Client: This site sets a bulky tryptophan among charged loop residues, several of them arginines, so a binder faces greasy and polar chemistry side by side. The target is the archaeal UPF0235 protein CXT67_07915: MTAMTDINDVVTQSSSGDVSIAVELQPSSSTMGISGINEWRHRLQVKVTSPALKGAANQDLINLMSDFFGLPNSSVKLDSGAKDRRKRILLSDISLKLVIEKLEQYLANQYGSREGE

The starting design is a 65-residue minibinder: SLSEKERQERIQDMFDGAKYEMANGSPDTKITATRIASLLEIMSEDQRLAFYPIFEAFVDAVFAQ

Predicted structure:
Amino acid sequence: MTAMTDINDVVTQSSSGDVSIAVELQPSSSTMGISGINEWRHRLQVKVTSPALKGAANQDLINLMSDFFGLPNSSVKLDSGAKDRRKRILLSDISLKLVIEKLEQYLANQYGSREGE
Amino acid sequence: SLSEKERQERIQDMFDGAKYEMANGSPDTKITATRIASLLEIMSEDQRLAFYPIFEAFVDAVFAQ
Repeated sequence: MTAMTDINDVVTQSSSGDVSIAVELQPSSSTMGISGINEWRHRLQVKVTSPALKGAANQDLINLMSDFFGLPNSSVKLDSGAKDRRKRILLSDISLKLVIEKLEQYLANQYGSREGE
Repeated sequence: SLSEKERQERIQDMFDGAKYEMANGSPDTKITATRIASLLEIMSEDQRLAFYPIFEAFVDAVFAQ
């Protein structure tokens, strides 16, 4: 059964035109990157290696998203959840369509799927 | 401190997450999720809220797989 949460439940557009992403952050991970979707929480799963100390994990999240979307760090802001695993980030200077396309493409190409396409 | 809304959201999150993993998890995850759901059913509200960090550790373990 593939109970995939629609990316549109995870990624929304604010009234100002910024793109909002609901994130479930896993600090102190052995890997760094977008790992999938938390389907019952409707959040993008993101792993970072830094611990949840003094904002280190939050900064890893910002850097990772900046690199992933090709945005400067100033275009990636933590909107809520500074002390919570459930975070919301805001992206400026990128369209909702492009954010969705990049995420869908990346998730379709995750480990194990390269061999099938 | 947590609001009453936040408390009820955490409790519901644990039931929802356990139910999800019972249906979709690996064999070992399904067993653990079933046991978690059974414990949550007999817990008081205070016990459920105290259990929340342990539930989060379970979630972390699932994501590590």

How do they meet?

Consultant: Every structure and binding effect we discuss is computed, not measured. On the binder's first helix, Asp13 forms salt bridges with target Arg41 and Arg86, and Tyr20 lies against target Glu39 and Trp40. On its third helix, Phe55 and Val59 also meet that tryptophan, while Tyr52, Glu56 and Asp60 engage target arginines.

Client: The first candidate is E21Y. Binder Glu21 only grazes target Trp40.

Consultant: This is predicted to improve binding and becomes the baseline. Tyr21 rests against Trp40 and hydrogen-bonds to it, probably suiting a large ring better than a carboxylate does.

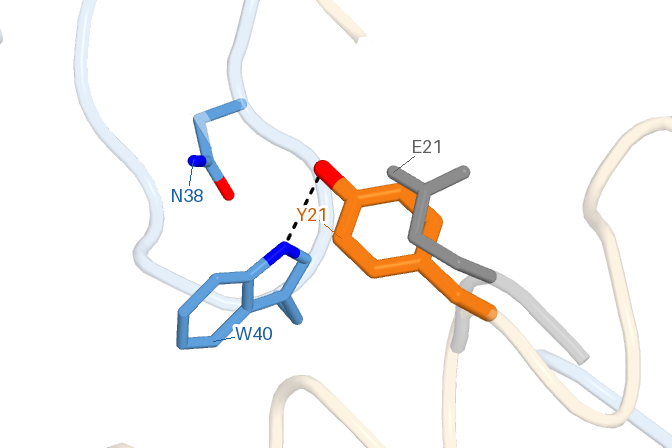
E21Y beside target Asn38 and Trp40, with the old side chain gray, the new one orange and target residues blue. Throughout, dashed lines are the polar contacts of just the one model drawn; the text goes by what most predictions agree on, which may be fewer bonds.

Client: What about F55I? Binder Phe55 sits against target Trp40.

Consultant: The modelled interface deteriorates sharply, and no reliable pose emerges. Isoleucine is hydrophobic too, but its branched shape may be a poor substitute for a flat ring.

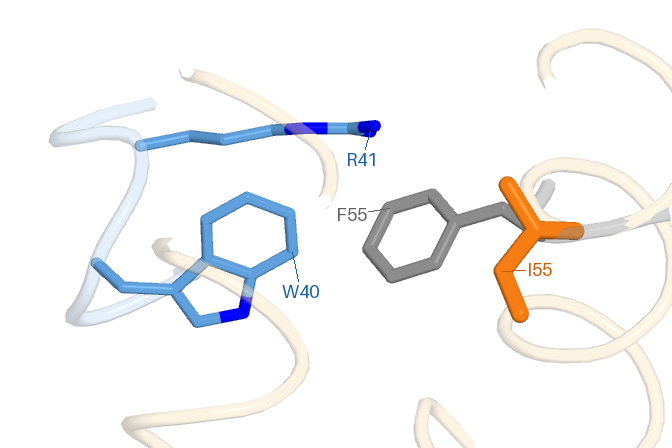
F55I laid onto the earlier pose, with target Trp40 and Arg41.

Client: And G17Y with F63G? Binder Gly17 brushes target Trp40, and Phe63 rests on target Asn38 and Gln45.

Consultant: The pair is predicted to impair binding greatly, leaving the binder's placement uncertain. Tyrosine may crowd the tryptophan and glycine may loosen the helix, but their effects cannot be separated.

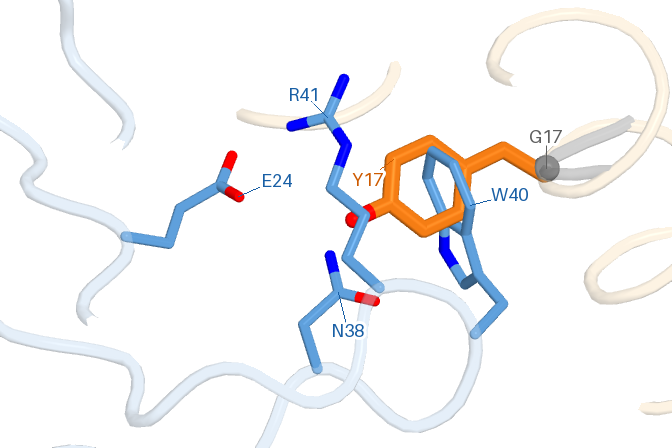
G17Y laid onto the earlier pose, with target Glu24, Asn38, Trp40 and Arg41.

Client: In the baseline, binder Asp13 touches target Trp40 while pairing with Arg41 and Arg86. How does D13N fare?

Consultant: It is predicted to be harmful, with no dependable pose. Asparagine keeps the size but drops the charge, suggesting that the salt bridges matter.

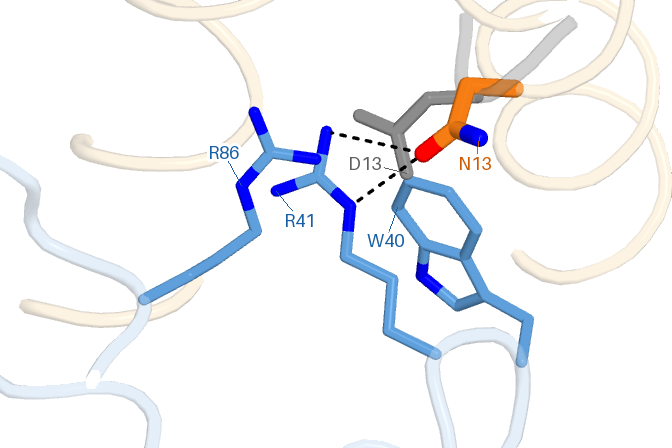
D13N with target Trp40, Arg41 and Arg86.

Client: What does G17D do, where the binder's glycine scarcely meets target Trp40?

Consultant: The modelled interface deteriorates badly, and its contacts are unclear. Both replacements for Gly17 fit the idea that the tryptophan needs the room glycine leaves.

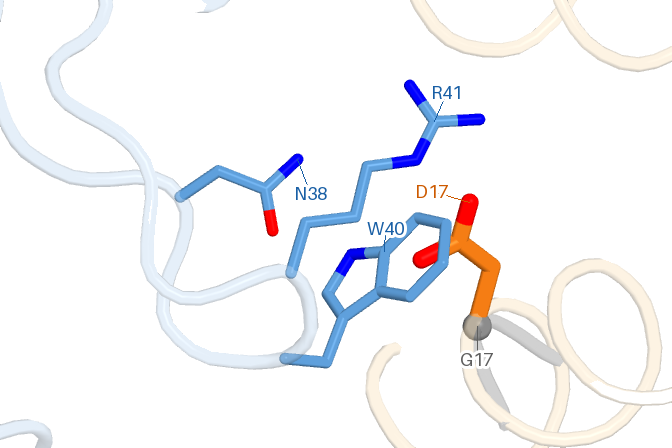
G17D laid onto the earlier pose, with target Asn38, Trp40 and Arg41.

Client: Take E56V with F63W. Binder Glu56 pairs with target Arg41 but lies near the like-charged Glu24, and Phe63 contacts target Asn38 and Gln45.

Consultant: Together they are predicted to impair binding, and the pose is unresolved. Losing the salt bridge may outweigh any relief from repulsion, or the larger ring may fit poorly.

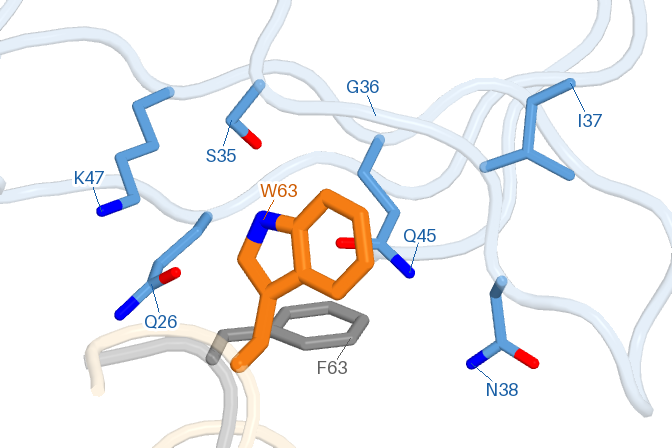
F63W laid onto the earlier pose, with target residues including Asn38 and Gln45.

Client: And F55A, replacing the binder ring that leans on target Trp40?

Consultant: That is predicted to be very harmful. No clear arrangement emerges, plausibly because a methyl group covers too little of the tryptophan.

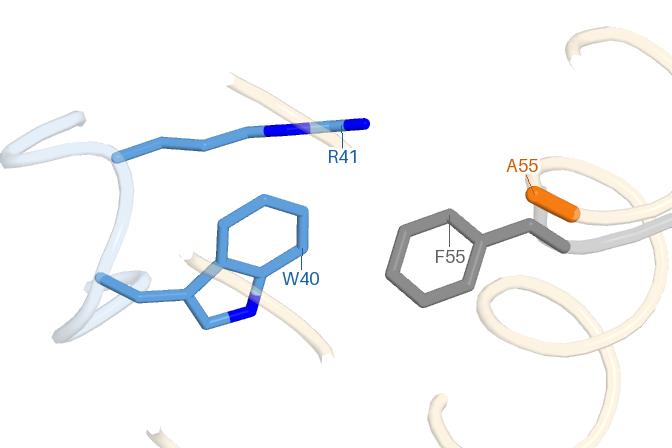
F55A with target Trp40 and Arg41.

Client: Next is D13M with Y20F. Binder Asp13 pairs with target Arg41 and Arg86, and Tyr20 lies against target Glu39 and Trp40.

Consultant: The modelled interface deteriorates severely, with no trustworthy pose. Given D13N, the lost charge is a likely cause, though the missing tyrosine hydroxyl could contribute.

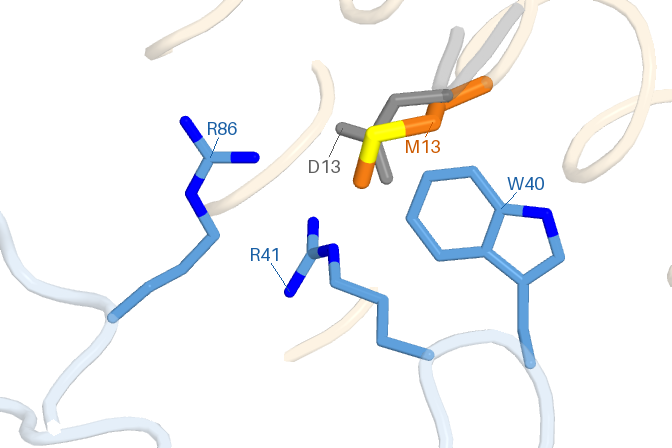
D13M with target Trp40, Arg41 and Arg86.

Client: What about D13E with F63M? The binder's aspartate meets target Trp40, Arg41 and Arg86, and its phenylalanine meets target Asn38 and Gln45.

Consultant: This candidate is predicted to impair binding. Glu13 keeps both salt bridges but leans on Arg86 instead of Trp40, while Met63 retains only Gln45. Either change in packing could be responsible.

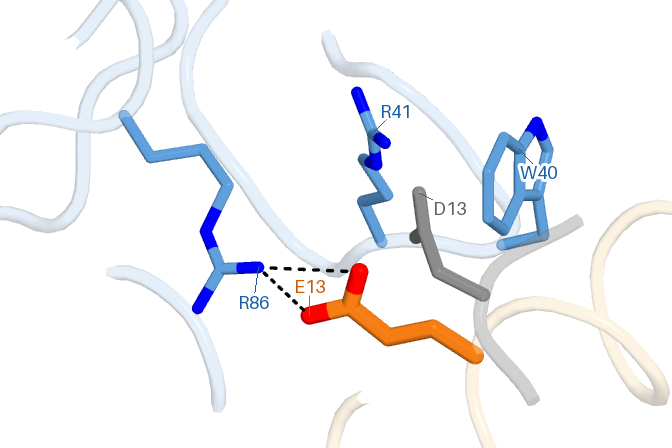
D13E with target Trp40, Arg41 and Arg86.

Client: How does F55M affect the binder's contact with target Trp40?

Consultant: It is predicted to impair binding severely, and the binder has no settled position. With isoleucine, alanine and methionine all falling short, this position seems to need an aromatic face.

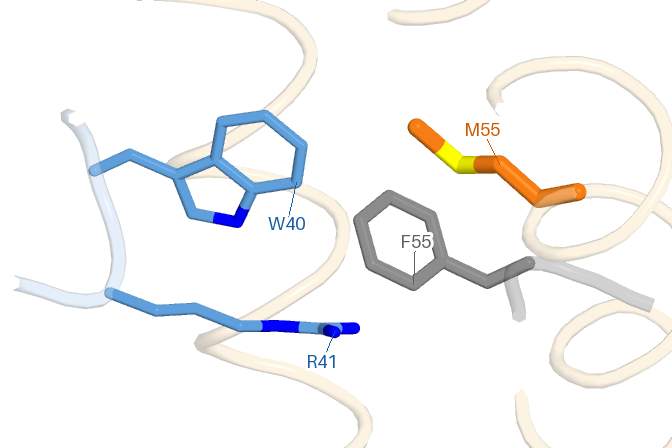
F55M with target Trp40 and Arg41.

Client: D13V puts valine where the binder's aspartate contacts target Trp40, Arg41 and Arg86. What happens?

Consultant: The modelled interface deteriorates greatly, leaving no reliable contacts to inspect. Valine cannot pair with arginine, and its branching may also strain the helix.

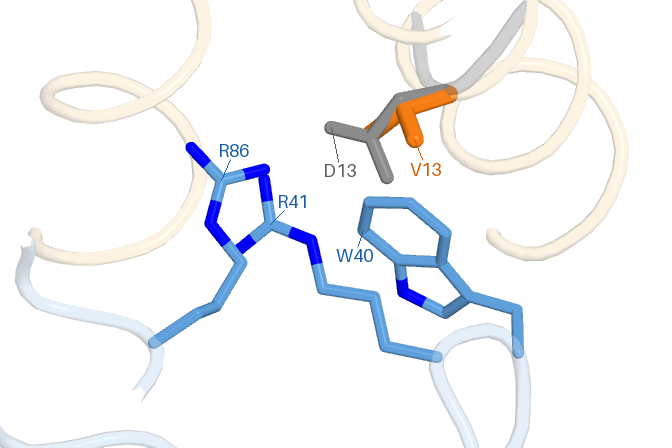
D13V laid onto the earlier pose, with target Trp40, Arg41 and Arg86.

Client: And D13L, facing those same target residues?

Consultant: It too is predicted to be very harmful, with an uncertain pose. Leucine suits helices, so the missing charge is the likelier shared explanation.

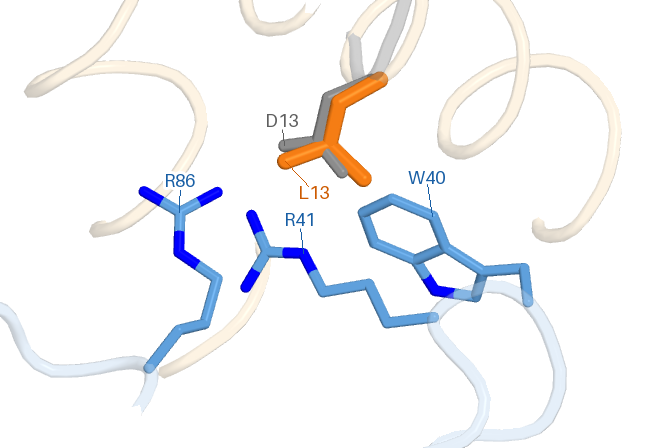
D13L laid onto the earlier pose, with target Trp40, Arg41 and Arg86.

Client: Binder Asp16 just skims target Trp40. What does D16E do?

Consultant: It is predicted to be harmless but brings no gain, so the baseline keeps Asp16. Glutamate makes the same glancing contact, apparently finding no use for its extra length.

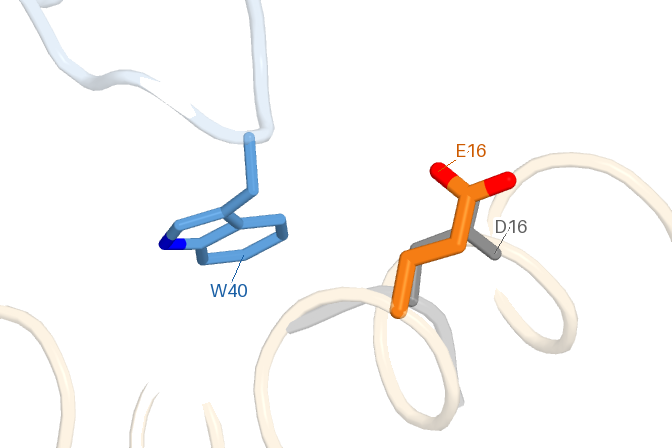
D16E with target Trp40.

Client: Consider Y20L with Y52W. Binder Tyr20 covers target Glu39 and Trp40, and Tyr52 hydrogen-bonds to target Arg86.

Consultant: They are predicted to impair binding greatly, and no convincing pose appears. One edit removes a ring and the other a hydroxyl, and either loss might matter.

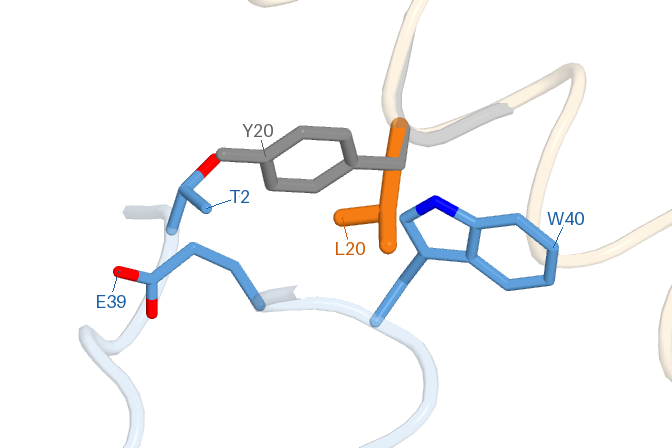
Y20L laid onto the earlier pose, with target Thr2, Glu39 and Trp40.

Client: What about F63Q, where the binder's ring rests on target Asn38 and Gln45?

Consultant: The modelled interface improves greatly, and F63Q joins E21Y in the baseline. Gln63 hydrogen-bonds to target Glu24. Elsewhere, binder Arg10 gains a salt bridge with target Asp84, and binder Asp16 settles against target Trp40. An amide probably suits this polar patch better than a hydrophobic ring. The earlier replacements here all came with a second edit, so they say little about this position alone.

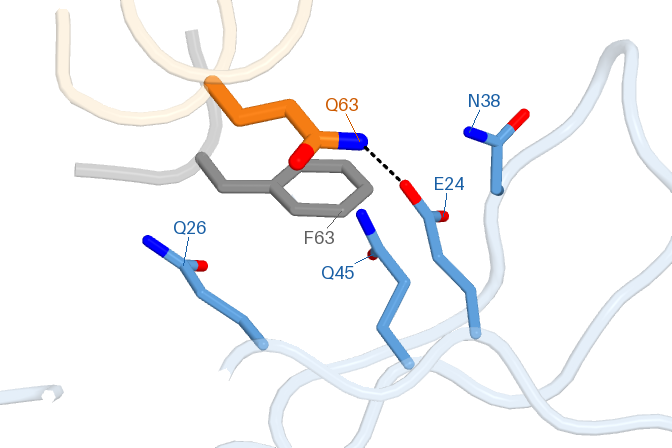
F63Q with target Glu24, Gln26, Asn38 and Gln45.

Client: Binder Tyr52 still hydrogen-bonds to target Arg86. How does Y52A fare?

Consultant: It is predicted to be harmful. Ala52 makes no lasting contact, and binder Asp16 loses its packing against target Trp40. Binder Asp13 gains a salt bridge to Arg86 relative to this baseline, but that apparently cannot make up for the tyrosine.

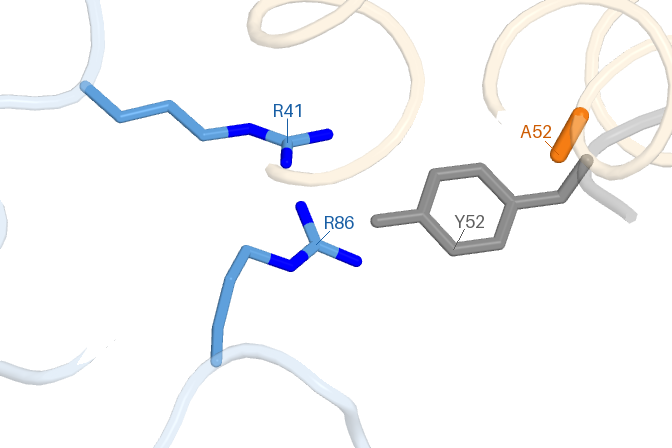
Y52A with target Arg41 and Arg86.

Client: And E9D with E56K? Binder Glu9 hardly reaches target Arg86, while Glu56 pairs with target Arg41 and now lies near target Asp84.

Consultant: The modelled interface deteriorates sharply, and the binder sits differently. Asp9 forms salt bridges with target Arg41, Arg85 and Arg86, plus a backbone hydrogen bond with Arg41, while Lys56 only grazes target Gln45. A positive charge near arginines may disfavor the earlier pose, though neither edit is isolated. New salt bridges need not mean a better interface.

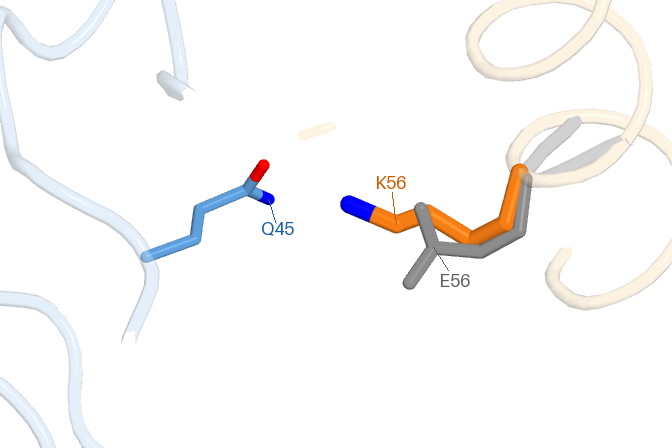
E56K with target Gln45, the old binder laid onto the new pose.

Client: What about E9S with D60W? Binder Glu9 brushes target Arg86, and Asp60 forms a salt bridge with target Arg85.

Consultant: The pair is predicted to improve binding and enters the baseline. Ser9 hydrogen-bonds to Arg86, Trp60 lies against Arg85, and binder Gln63 gains a hydrogen bond to Arg85. An aromatic face can interact favorably with arginine's flat, charged end, which may offset the lost salt bridge, but neither edit can take the credit alone.

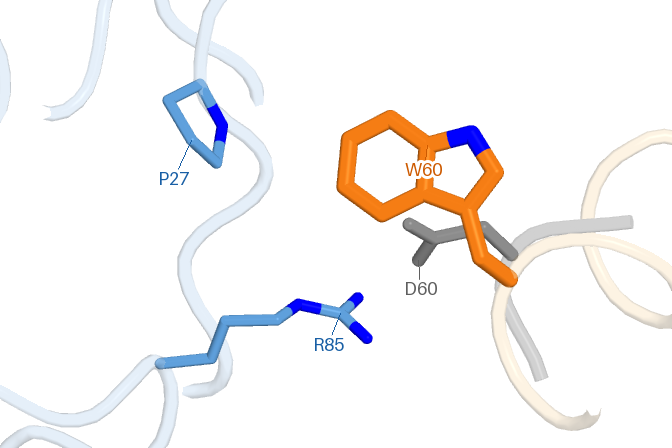
D60W with target Pro27 and Arg85.

Client: Which design is best overall?

Consultant: The one carrying E9S, E21Y, D60W and F63Q. Its interface is confidently modelled, and its predicted binding is far better than the starting design's: SLSEKERQSRIQDMFDGAKYYMANGSPDTKITATRIASLLEIMSEDQRLAFYPIFEAFVWAVQAQ

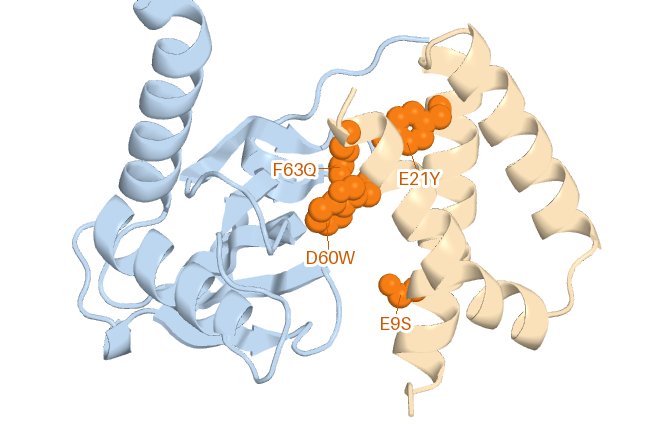
The final complex, with the target pale blue, the binder pale orange and side chains that differ from the start as orange spheres.

Client: So what does this target want from a binder?

Consultant: The predictions favor surrounding target Trp40 with the binder's aromatic Tyr21 and Phe55, while Gly17 leaves room. Binder Asp16, Tyr20 and Val59 also line that contact, though their individual importance is less clear.

For the target's arginines, they favor acidic Asp13 and hydrogen-bonding Tyr52 on the binder. Paired edits also support an acid at 56, a small polar residue at 9 and tryptophan at 60. At binder position 63, they favor an amide that reaches target Glu24 and Arg85.

They disfavor removing the charge at 13, adding a side chain at 17, losing the ring at 55 or trimming 52, and probably also making 56 hydrophobic or positive.